# Mutating a minibinder against ketosteroid isomerase

A histidine stands on a helix of bacterial ketosteroid isomerase, offering a binder both a ring to lean against and a hydrogen-bonding partner. Here a 91-residue minibinder covers that helix and the neighboring strands with its own sheet. All structures and binding effects below are computed predictions, not experimental findings.

Target sequence: MARTAAELAFERHVAAIHSGNREAFLSNFAEDAIVEDPVGPSPLDPSGQGHHGRTAIAAFWDKVIGPGAVRFEIDRAYACGNEIANVGTIYNELPDTVGEIAAHGVFVYRVNLEGKLVSLKAYWDYETTMSGG

Starting binder: MKEKEEEKLKKEMEKVFLKIVKEFLKEKGKENYKVEMRFFENEYGDIYAAIFFFKNEFFNKALYVGNLKDFIKNKEKSIKEFKKQLERAFR

The histidine is target His18. Each candidate is made from, and compared with, the parent sequence, meaning the best design so far.

## 1. Asparagine 60 to serine

Binder Asn60, on the third strand, pairs backbone to backbone with target Ile74 and also hydrogen-bonds to that backbone through its side chain. Serine versus the parent sequence: predicted stronger, and carried forward.

Ser60 keeps only the backbone pairing, so the amide seems dispensable. Elsewhere, binder Glu36 gains a salt bridge to target Arg3, and binder Glu43 and Tyr44 meet target Ser27 and Glu23, while binder Arg88 loses its bridge to target Glu93.

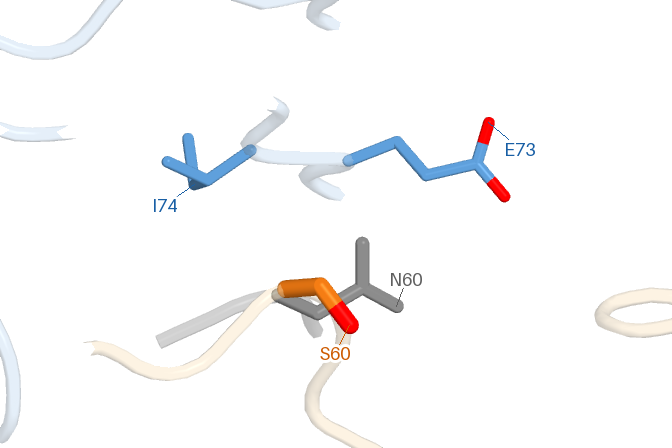
Asparagine 60 (gray) to serine (orange), with target Glu73 and Ile74 in blue. These views use one predicted model apiece and draw its polar contacts as dashes; the text follows the consensus of the predictions, so the two can differ.

## 2. Tyrosine 64 to methionine

Binder Tyr64, on the third strand, rests against target His18 and Ser19. If methionine replaces it, predicted binding falls sharply.

No reliable pose emerges. In this parent sequence, the ring may help seat the strand.

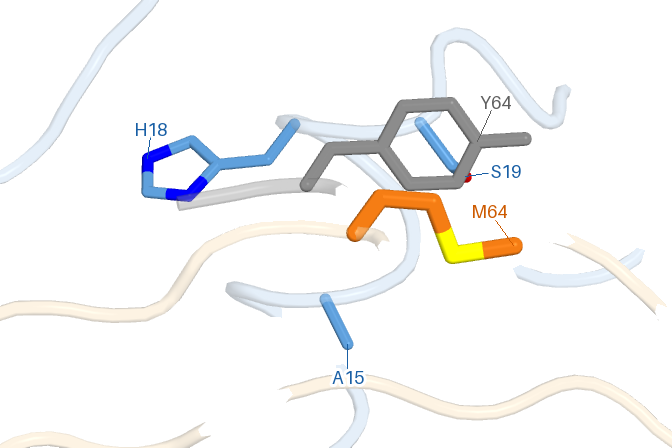
Tyrosine 64 to methionine, near target Ala15, His18 and Ser19.

## 3. Alanine 62 to proline

The backbone of binder Ala62, on the same strand, hydrogen-bonds to target His18. Introduced here, proline severely compromises modelled affinity.

The binder cannot be placed with confidence. Proline lacks an amide hydrogen and distorts strands, which probably disrupts that bond.

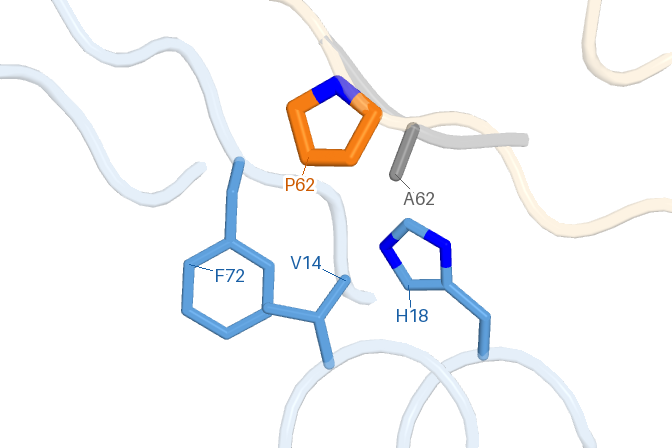
Alanine 62 to proline, with target Val14, His18 and Phe72.

## 4. Arginine 38 to histidine

Binder Arg38, on the first strand, forms a salt bridge with target Glu11 and lies against target Arg3 despite their like charges. The binder bearing histidine is expected to stick far worse than the parent sequence.

His38 only grazes Arg3. It is likely too short and too weakly charged to keep the bridge.

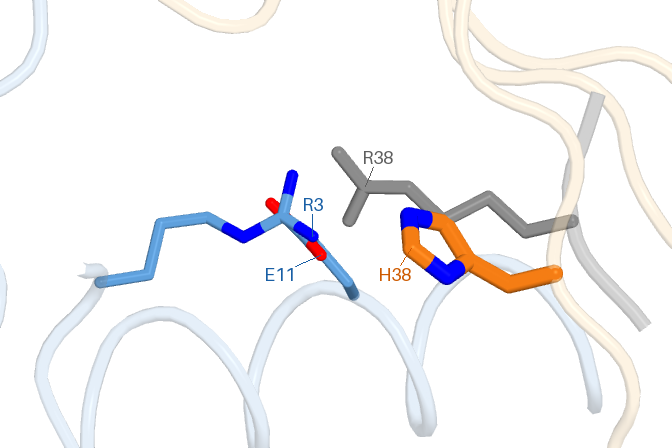
Arginine 38 to histidine, beside target Arg3 and Glu11.

## 5. Arginine 38 to phenylalanine, phenylalanine 54 to histidine

Binder Arg38 bridges to target Glu11, while binder Phe54, on the second strand, brushes target Arg3. The predicted effect of mutating both is a large reduction in binding.

The pose is unresolved. Losing the arginine is a plausible cause, given candidate 4, but His54 may contribute.

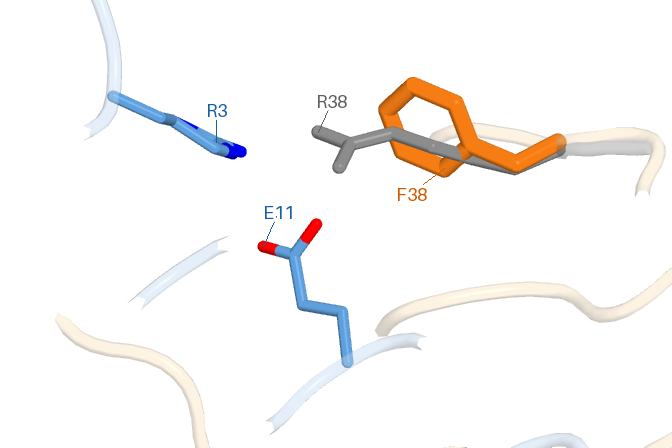
Arginine 38 to phenylalanine, overlaid on the earlier pose near target Arg3 and Glu11.

## 6. Tyrosine 64 to glutamate

An acid replaces the binder ring that covers target His18 and Ser19. Glutamate versus the parent sequence: predicted weaker.

Glu64 hardly reaches His18, and contacts shift elsewhere, with binder Phe40 leaving target Arg12. A carboxylate, which prefers water, probably packs poorly here.

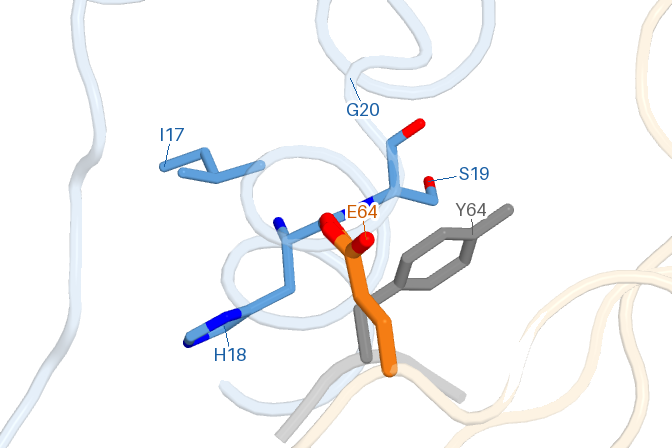
Tyrosine 64 to glutamate, with target Ile17 through Gly20.

## 7. Phenylalanine 58 to lysine, alanine 89 to asparagine

Binder Phe58, on the third strand, contacts target Glu7, Ala77 and Ala79; binder Ala89, on the third helix, has no lasting partner. If both mutations are applied, computed binding drops steeply.

No dependable arrangement appears. Lost aromatic packing may be responsible, though neither mutation is tested alone.

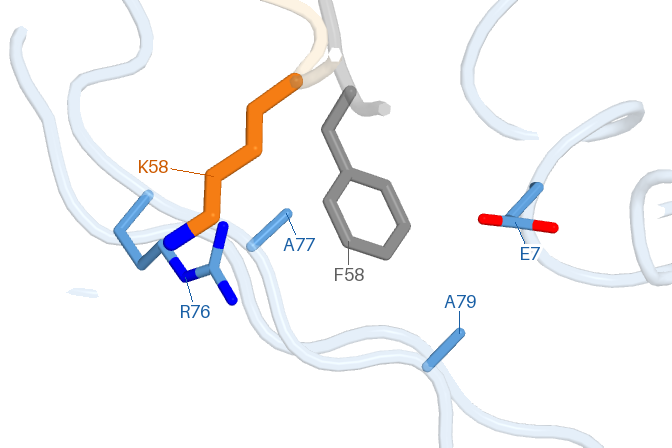
Phenylalanine 58 to lysine, overlaid on the earlier pose with target Glu7, Arg76, Ala77 and Ala79.

## 8. Asparagine 32 to aspartate, phenylalanine 59 to leucine

Binder Asn32, in a loop, makes no persistent contact, whereas binder Phe59, on the third strand, nestles among target Phe10, Glu11, Val14 and Ile74. Introduced together, the mutations greatly compromise predicted affinity.

The binder's placement becomes uncertain. Leucine may underfill this largely hydrophobic patch, although Asp32 could also matter.

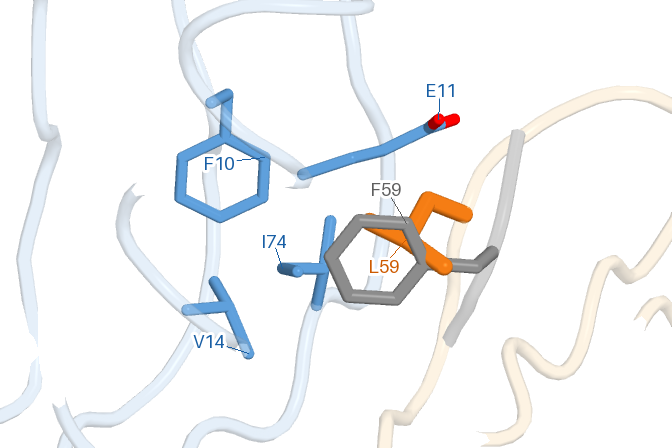
Phenylalanine 59 to leucine, among target Phe10, Glu11, Val14 and Ile74.

## 9. Tyrosine 64 to threonine

Binder Tyr64 still leans on target His18 and Ser19. The binder bearing threonine is predicted to hold on far worse than the parent sequence.

There is no trustworthy pose. Threonine suits strands, but may be too short to reach the target helix.

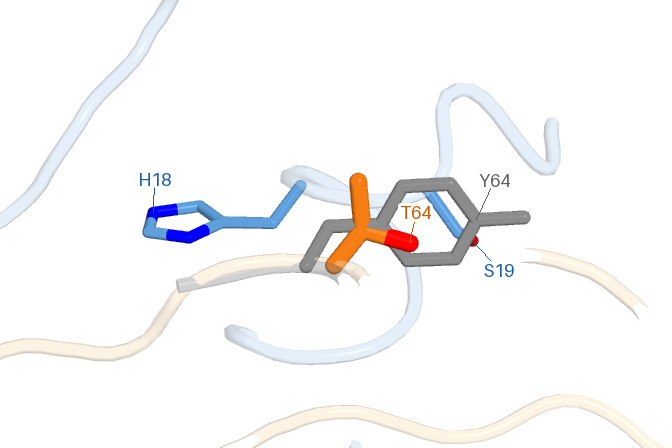
Tyrosine 64 to threonine, beside target His18 and Ser19.

## 10. Alanine 89 to isoleucine

Binder Ala89, on the third helix, does not consistently touch the target. The computed effect of isoleucine on binding is an improvement, and it joins the parent sequence.

Ile89 merely skims target Glu73, too little to explain the gain.

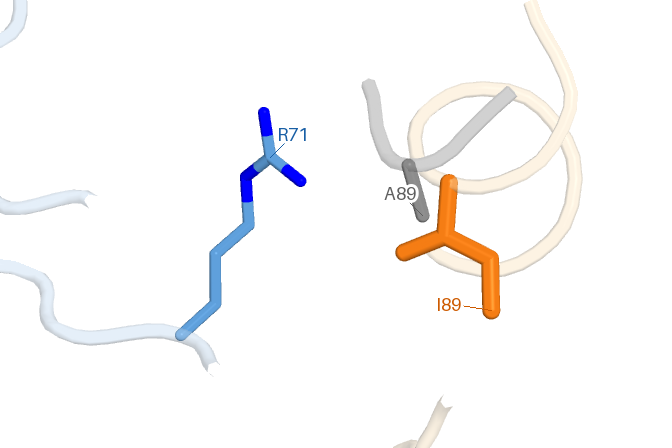
Alanine 89 to isoleucine, with target Arg71.

## 11. Glutamate 57 to glycine

Binder Glu57, in the loop before the third strand, lightly touches target Met1. Glycine versus the parent sequence: modelled as weaker.

Gly57 has no stable contact, and several packing contacts shift elsewhere. A more flexible loop may position the strand less firmly.

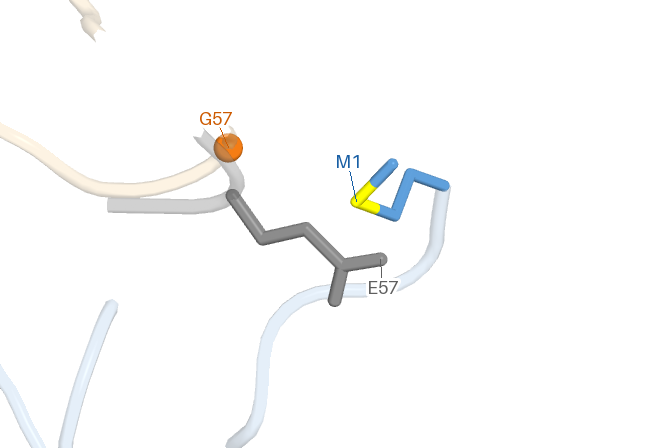
Glutamate 57 to glycine, near target Met1.

## 12. Glutamate 6 to isoleucine, tyrosine 64 to methionine

Binder Glu6, on the first helix, has no regular target partner; binder Tyr64 covers target His18 and Ser19. If both are mutated, expected binding goes far down.

No convincing complex forms. This resembles candidate 2, though the share owed to Ile6 is unknown.

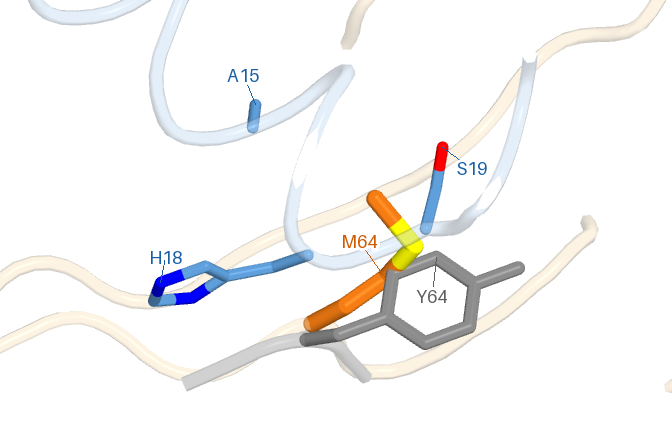
Tyrosine 64 to methionine, overlaid on the earlier pose with target Ala15, His18 and Ser19.

## 13. Glutamate 43 to arginine, phenylalanine 58 to tyrosine

Binder loop residue Glu43 touches target Ser27, and binder Phe58 now lies along target Ile74 through Ala77. Introduced together, these mutations leave predicted affinity much reduced.

The docking is ambiguous. Either the reversed charge or the cost of burying a hydroxyl could be responsible.

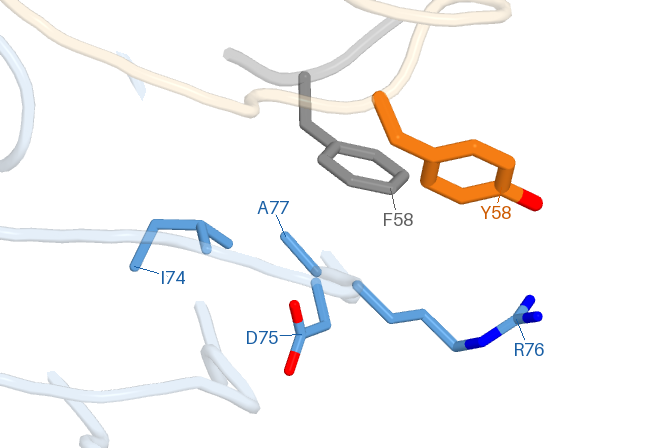
Phenylalanine 58 to tyrosine, overlaid on the earlier pose along target Ile74 through Ala77.

## 14. Glutamate 43 to aspartate, tyrosine 44 to lysine

In that binder loop, Glu43 and Tyr44 rest on target Ser27 and Glu23, respectively. The binder bearing both mutations is predicted to stick better, and becomes the parent sequence.

Each new residue only brushes the same partner, and binder Phe59 loses target Ile74. Lysine may complement the negative charge of target Glu23, but neither mutation can be credited separately.

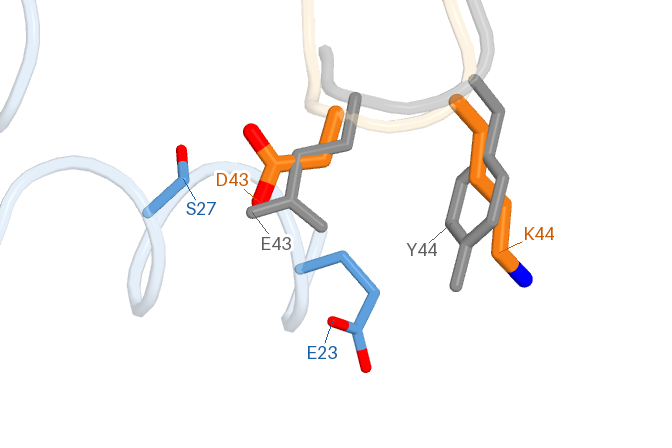
Glutamate 43 to aspartate and tyrosine 44 to lysine, with target Glu23 and Ser27.

## 15. Glutamate 36 to aspartate

Binder Glu36, on the first strand, forms a salt bridge with target Arg3. The modelled effect of shortening it is a reduction in binding.

Asp36 keeps the bridge, so the contacts leave the loss unexplained.

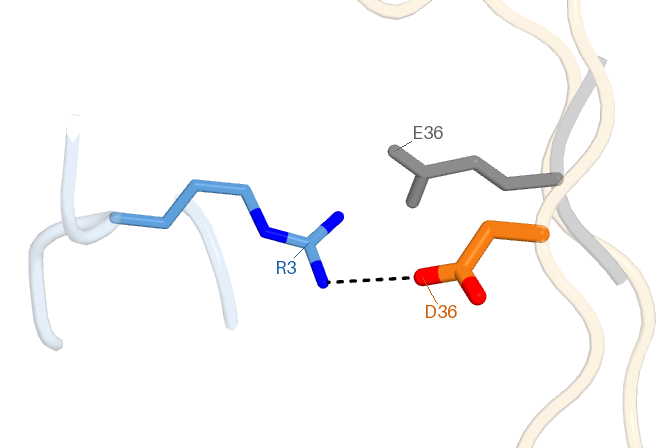
Glutamate 36 to aspartate, beside target Arg3.

## 16. Phenylalanine 59 to proline

Binder Phe59 presses against target Phe10, Glu11 and Val14. Proline versus the parent sequence: predicted far weaker.

Pro59 makes only glancing contact with target Phe10 and Ile74. It probably both vacates the hydrophobic patch and bends the strand.

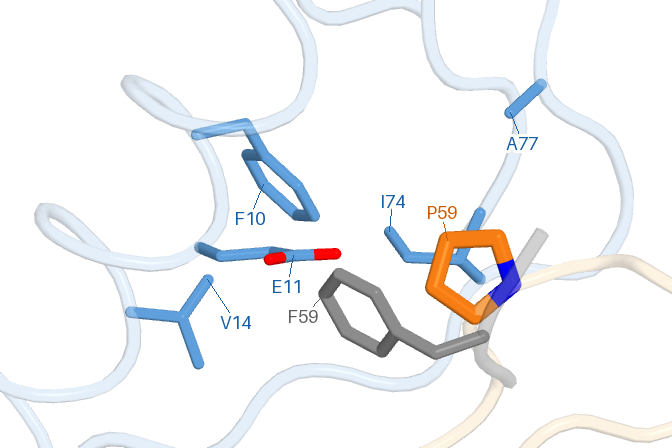
Phenylalanine 59 to proline, among target Phe10, Glu11, Val14, Ile74 and Ala77.

## 17. Tyrosine 64 to methionine

Binder Tyr64 contacts target His18 and Ser19 in a parent sequence now carrying Asp43, Lys44, Ser60 and Ile89. Introduced into this binder, methionine improves predicted affinity and is kept.

Met64 lies across target Ala15, Ala16, Ser19, Asn21 and Ala24, and its backbone hydrogen-bonds to Ser19. Binder Lys44 gains a salt bridge to target Glu23, while binder Tyr48 leaves target Ala15 and Ala24. The contrast with candidates 2 and 12 suggests that context matters: the altered loop may permit a seating in which flexible methionine fits along the helix.

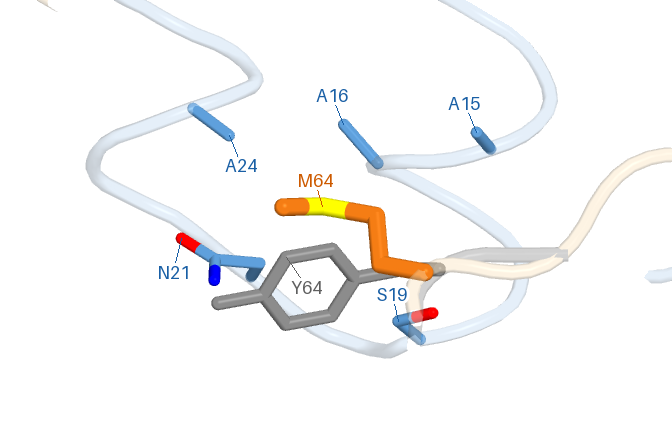
Tyrosine 64 to methionine, with the old binder overlaid on the new pose near target Ala15, Ala16, Ser19, Asn21 and Ala24.

## 18. Glutamate 81 to isoleucine, glutamine 85 to histidine

On the binder's third helix, Glu81 has no sustained contact and Gln85 just reaches target His18. The predicted effect of the pair on binding is about neutral, so the parent sequence stays.

His85 hydrogen-bonds to the backbone of target His18 and touches target Ser19, while Ile81 finds no partner. Added contacts need not bring a net gain.

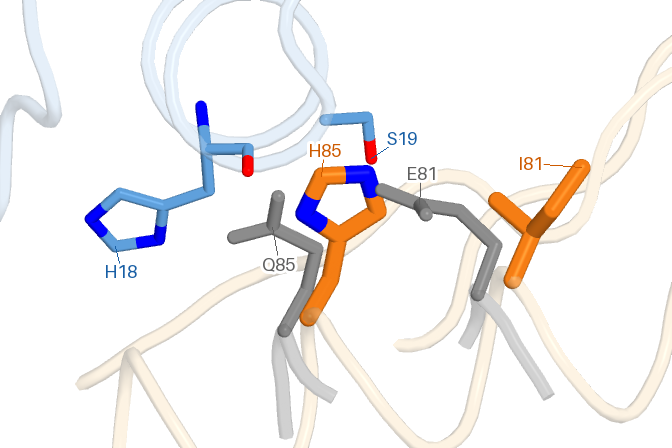
Glutamine 85 to histidine and glutamate 81 to isoleucine, with target His18 and Ser19.

## The resulting design

Candidate 17 is the best overall, carrying Asp43, Lys44, Ser60, Met64 and Ile89. It is predicted to bind far better than the starting binder, with a confidently modelled interface.

Final binder: MKEKEEEKLKKEMEKVFLKIVKEFLKEKGKENYKVEMRFFENDKGDIYAAIFFFKNEFFSKALMVGNLKDFIKNKEKSIKEFKKQLERIFR

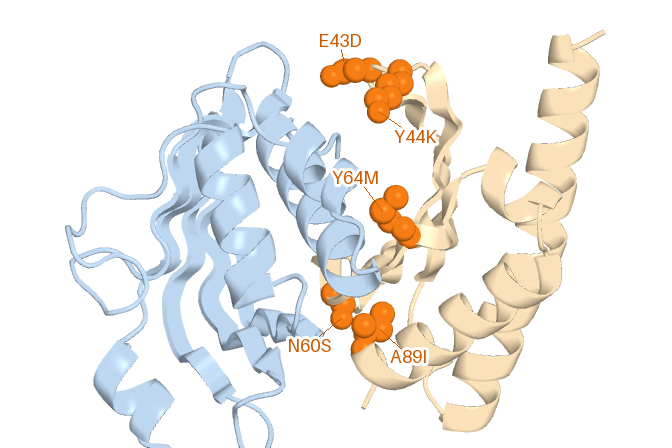
The final complex, with the target pale blue, the binder pale orange and mutated side chains as orange spheres.

## What this target wants

The predictions favor an undistorted third strand in the binder, with phenylalanine at 59 over target Phe10 and Val14, and probably another at 58 against target Arg76. Serine suffices at 60, and alanine at 62 presents its backbone to target His18. Position 64 appears to need a long, uncharged side chain, with methionine surpassing tyrosine only alongside the other retained mutations.

Around this core, the final model pairs charges: binder Glu36, Asp43, Lys44, Lys61 and Arg91 meet target Arg3, Lys116, Glu23, Glu73 and Glu100, respectively. Isoleucine is favored at binder position 89, where it ends up against target His18. Arginine is favored at 38, although its bridge to target Glu11 is absent from the final model.

The predictions disfavor proline in the binder's third strand, glycine at 57, a shorter acid at 36, and threonine or glutamate at 64.